Side-chain variation in a minibinder against bacterial thioredoxin

The starting design is a 91-residue minibinder that lays two helices and an N-terminal loop against bacterial thioredoxin. All structures and binding effects described here are computed predictions, not experimental measurements.

Target sequence: MTAPTAASSATKATIPCAQCRTLNRVDLSRIADGPRCAKCQAPLALDHPVPVGDADFDRVMADSPVPVLVDFYADWCGPCRAMAPQLDAYAKRSAGSVLVAKVDTDRAPNVSQRFGIRSIPTLAVFVGGREAGREVGAVPIQRLEALVAAARKG

Starting design: PEKFVKTEEELKILMEKQRKSSKRFAEDLYELRKKQGFSNEEIKKEFIEYMEWIGEEMREYIPEKLREEFDEYYKRNKEEALKVLEKLLRQ

The binder's first helix runs from target Trp76, past Arg118 and Ser119, to the strand bearing Glu135 and Val136. Its second helix covers target Pro79, Ala82, Gly137 and Ala138, while its loop reaches target Gly78 and Arg81. Each design below is compared with the parent sequence, meaning the best one up to that point.

1. In this design, F25H renders the binder no more or less sticky toward the target in the prediction. Phe25, on the first helix, rests against target Val136 and Gly137, whereas histidine reaches only Val136. The Gly137 contact appears dispensable, and the parent sequence stands.

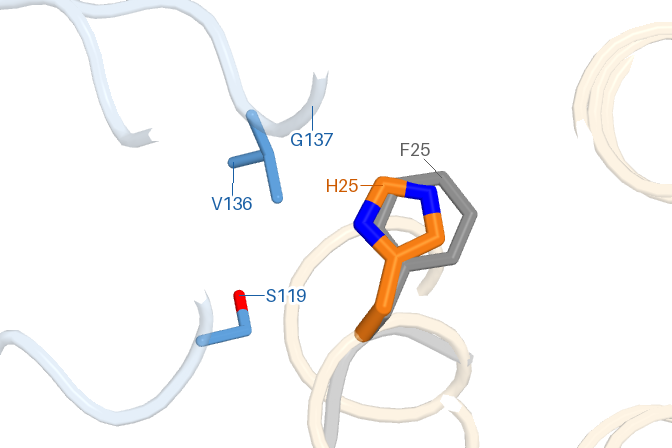
F25H beside target Ser119, Val136 and Gly137, with the old side chain in gray, the new one in orange and target residues in blue. Dashes in these pictures mark polar contacts in a single prediction; the discussion ignores those that don't recur across predictions.

2. Consider S21Q, which is predicted to improve binding. Ser21, on the first helix, only grazes target Trp76, Ser119 and Ile120. Glutamine packs against all three and hydrogen-bonds to the Ile120 backbone, so its greater reach probably explains the gain, even though binder Glu57 leaves target Ala82. S21Q is carried forward.

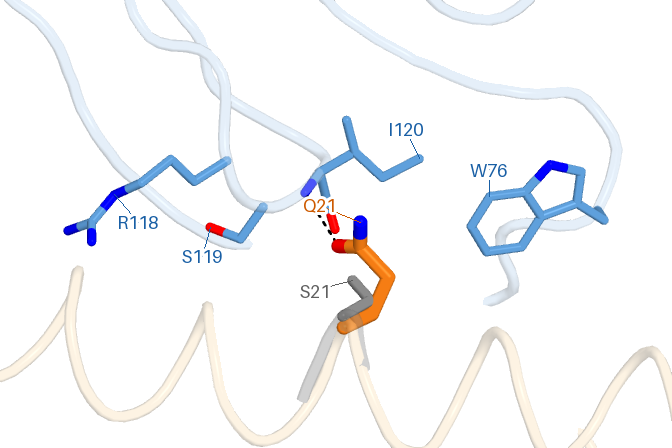
S21Q beside target Trp76, Arg118, Ser119 and Ile120.

3. Variant R33N shows a loss in computed affinity. Arg33, late in the first helix, forms a salt bridge with target Glu135, although it also lies near the positive target Arg143. The short, neutral asparagine makes no lasting contact, suggesting that the bridge is worth more than the repulsion costs. Arg33 stays.

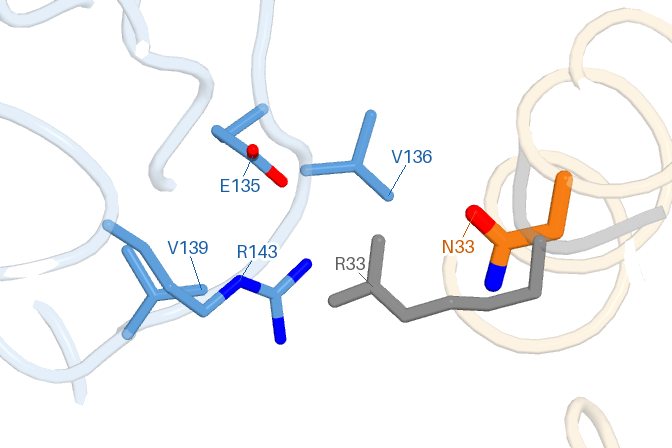
R33N with target Glu135, Val136, Val139 and Arg143.

4. Y50V renders the modelled binder less sticky toward the target. From the second helix, Tyr50 lies against target Gly137 and Ala138 and hydrogen-bonds to the Ala138 backbone. Valine merely brushes Ala138, and the loss plausibly reflects both the missing ring and the missing hydrogen bond. The mutation is dropped.

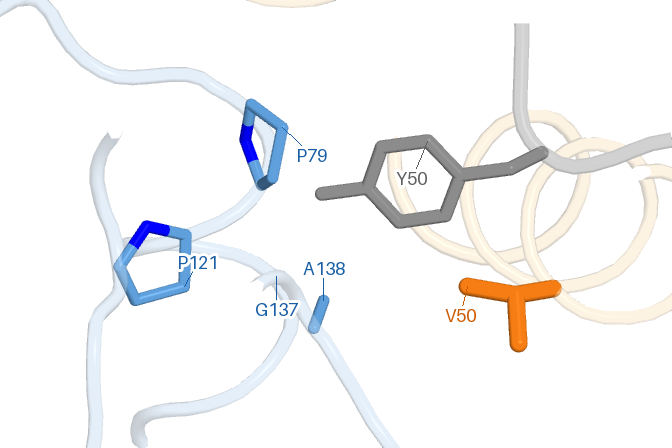
Y50V with target Pro79, Pro121, Gly137 and Ala138.

5. Consider L32R, which is expected to worsen binding greatly. In the parent sequence, Leu32 of the first helix sits against target Arg134 and Val136. Arginine keeps both contacts and adds a hydrogen bond to the Arg134 backbone, but brings its own positive charge close to that residue's. Binder Arg24 and Leu29 also lose their packing with target Ser119 and Val136, respectively. Repulsion and looser packing probably outweigh the new bond, and Leu32 is retained.

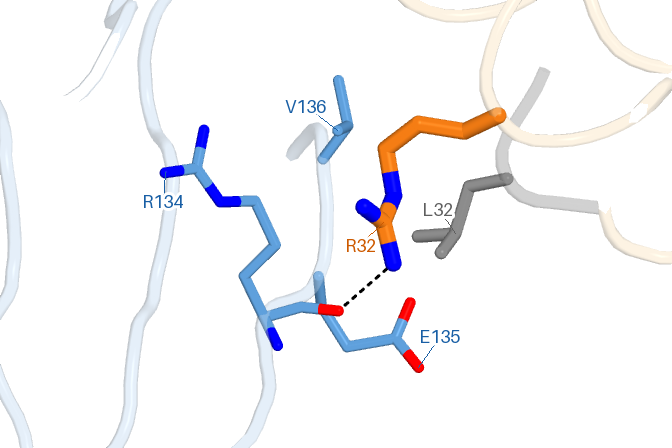
L32R beside target Arg134, Glu135 and Val136.

6. Variant R33M gives a large loss in predicted affinity. Like asparagine, methionine gives up the salt bridge to target Glu135 and finds no stable partner, so length without charge seems insufficient. Binder Arg24 also leaves target Ser119, and binder Glu31 loses its bridge to target Arg118, which may explain the steeper fall. The parent sequence is unchanged.

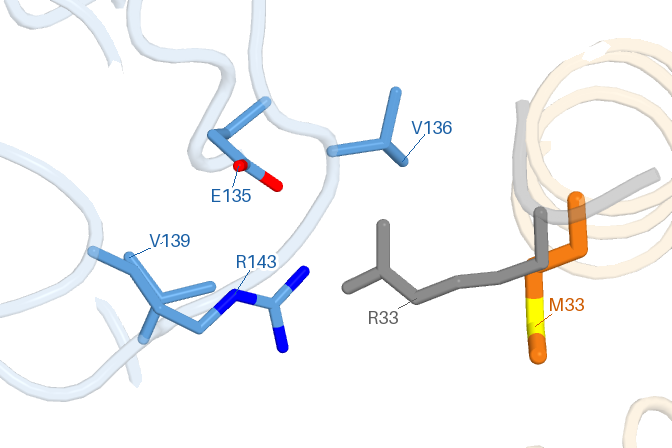
R33M with target Glu135, Val136, Val139 and Arg143.

7. In this design, Q21E leaves the binder's predicted hold on the target about the same. Glutamate preserves glutamine's packing with target Ser119 and Ile120 and the backbone hydrogen bond, but not the Trp76 contact. New contacts elsewhere, including a hydrogen bond from binder Arg24 to the target Arg118 backbone, may compensate. Gln21 remains.

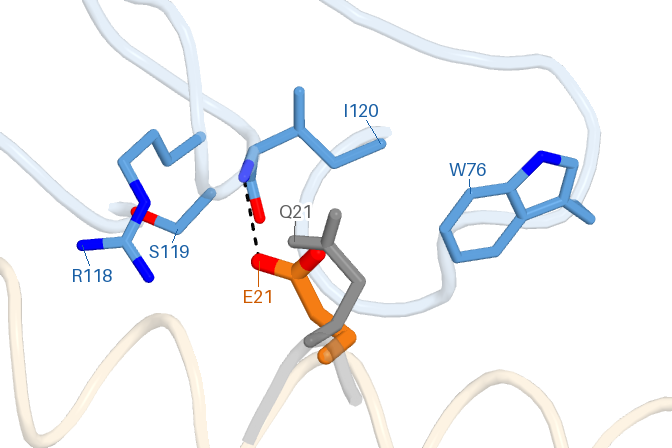
Q21E beside target Trp76, Arg118, Ser119 and Ile120.

8. Consider Q36K, which tends to leave computed binding alone. Gln36, toward the end of the first helix, has no persistent target contact, and lysine only skims target Glu135. The charges are complementary, but no salt bridge forms, and the mutation is not kept.

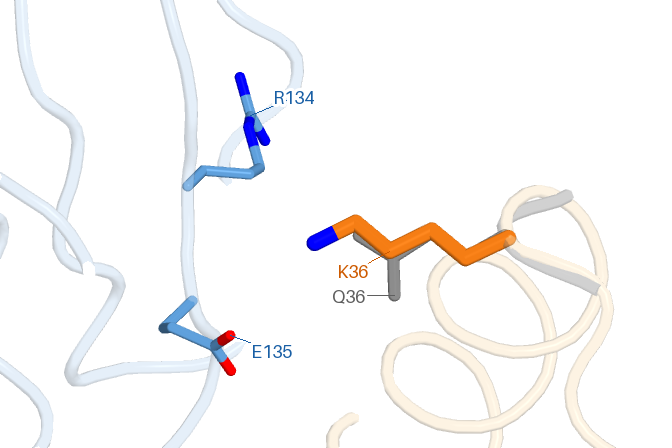
Q36K near target Arg134 and Glu135, with the old binder laid onto the new pose.

9. Variant R24L brings a gain in predicted affinity. Arginine and leucine at this first-helix position both pack against target Arg118 and Ser119, and with leucine, binder Gln21 gains a hydrogen bond to the Arg118 backbone. A neutral, nonpolar side chain may suit the aliphatic stem of Arg118 better than another cation does. R24L joins S21Q in the parent sequence.

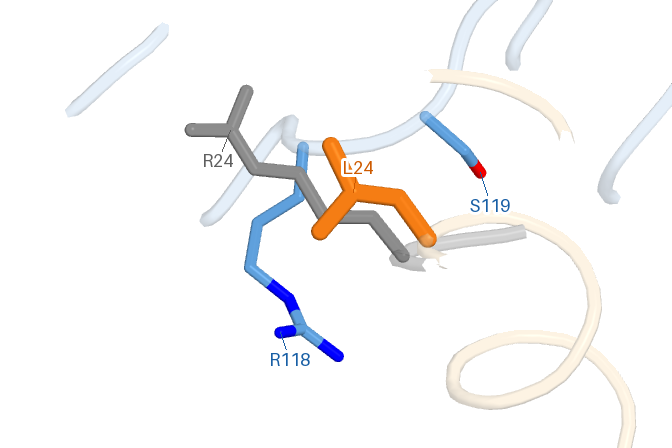
R24L beside target Arg118 and Ser119.

10. E2H makes the modelled binder neither more nor less sticky. Glutamate and histidine in the N-terminal loop each make only glancing contact with target Arg81, so the charge here probably matters little. Glu2 stays.

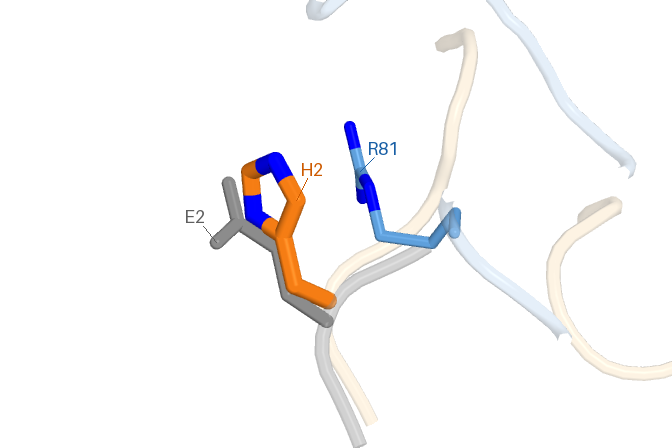
E2H near target Arg81.

11. Consider Q18D, which is computed to improve binding. Gln18, on the first helix, has no settled contact, and aspartate only just reaches target Pro79. Elsewhere, binder Phe4 gains a backbone hydrogen bond to target Arg81 and packing with Ala82, while binder Asp28 packs against target Arg118. The aspartate's own contact does not explain the gain, which may come from a small shift in how the binder sits. Q18D is carried forward.

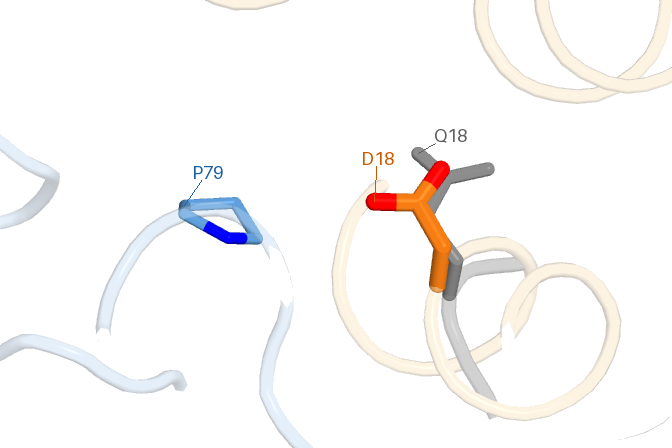
Q18D near target Pro79.

12. Variant E27K shows essentially no change in predicted affinity. Glu27, on the first helix, forms a salt bridge with target Arg118, whereas lysine engages nothing consistently. The bridge may be redundant because binder Asp28 pairs with the same arginine. The parent sequence keeps Glu27.

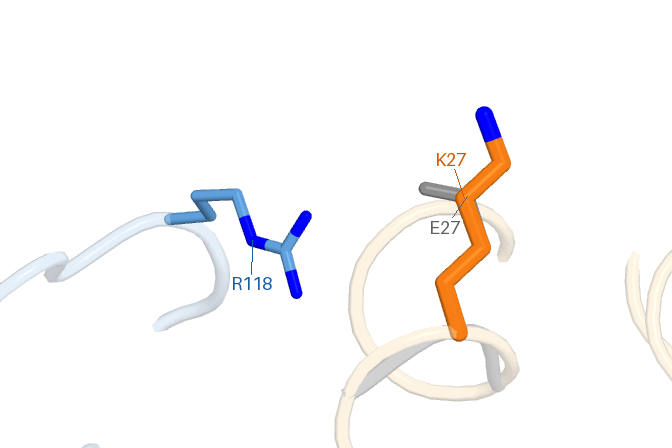
E27K near target Arg118.

13. In this design, F25A is predicted to leave the binder about as sticky as before. Phenylalanine's packing against target Val136 and Gly137 gives way to faint contact with Ser119 and Val136. Binder Leu32 loses target Val136, while binder Ile54 gains target Ala138. As with histidine, the result suggests that the phenyl ring is not essential. The mutation is not adopted.

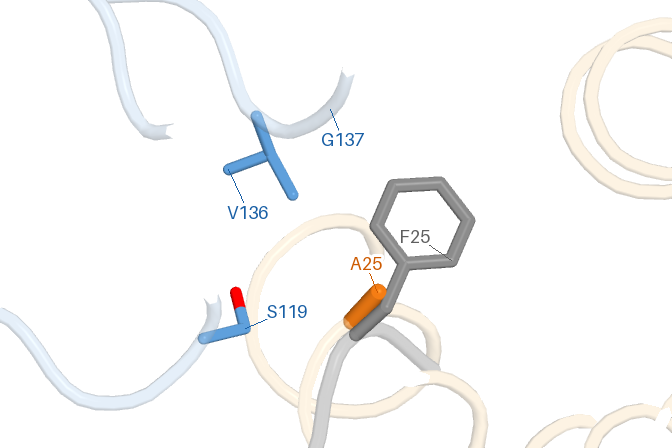
F25A beside target Ser119, Val136 and Gly137.

14. Consider L29F, which has little effect on expected binding. Either side chain reaches from the first helix to target Val136, and with phenylalanine, binder Leu32 also meets target Glu135. The site seems to accept extra hydrophobic bulk without rewarding it, and Leu29 remains.

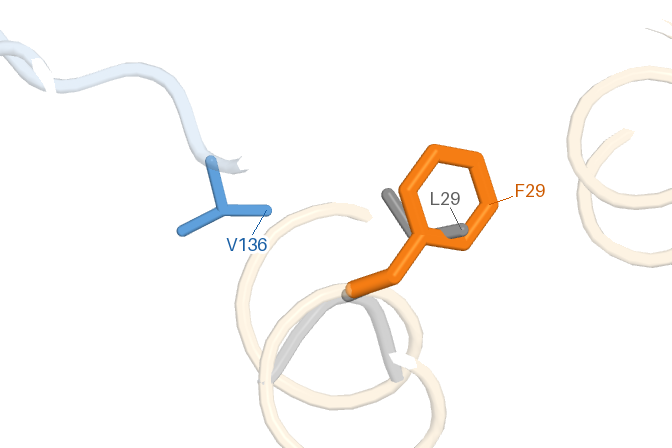
L29F beside target Val136.

15. Variant F4W yields no appreciable change in computed affinity. Tryptophan in the binder's loop covers target Gly78, Arg81 and Ala82 as phenylalanine does, although the backbone hydrogen bond to Arg81 is absent. Either aromatic residue appears adequate, and Phe4 is retained.

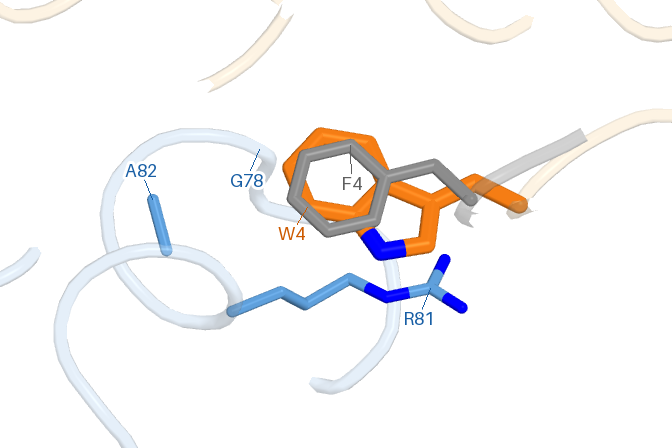
F4W beside target Gly78, Arg81 and Ala82.

The best design overall is Q18D/S21Q/R24L. It is predicted to bind far better than the starting design, and its interface is modelled with confidence.

Final design: PEKFVKTEEELKILMEKDRKQSKLFAEDLYELRKKQGFSNEEIKKEFIEYMEWIGEEMREYIPEKLREEFDEYYKRNKEEALKVLEKLLRQ

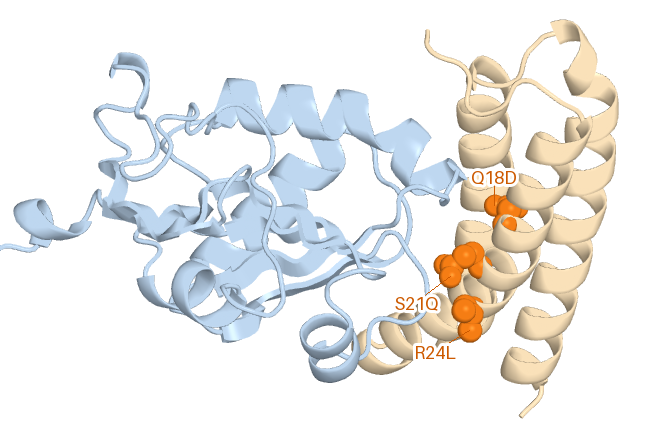
The whole final complex, with the target in pale blue, the binder in pale orange and the Q18D/S21Q/R24L side chains as orange spheres.

Against this target, the predictions favor side chains that reach exposed loop backbone. Binder position 21 does well with glutamine or glutamate, both long enough to hydrogen-bond to target Ile120, and position 50 prefers tyrosine to valine against target Gly137 and Ala138. Beside target Arg118, leucine is favored over arginine at binder position 24, while binder Asp28, itself untested, supplies a salt bridge. Aspartate is favored at binder position 18, probably for indirect reasons.

Along the target's strand, the predictions favor arginine at binder position 33 to pair with target Glu135, and leucine at position 32 against target Val136. Binder positions 2, 4, 25, 27, 29 and 36 tolerate the substitutions tried. The changes to avoid are neutralizing position 33, placing small side chains at 21 or 50, and setting a positive charge at 32 next to target Arg134.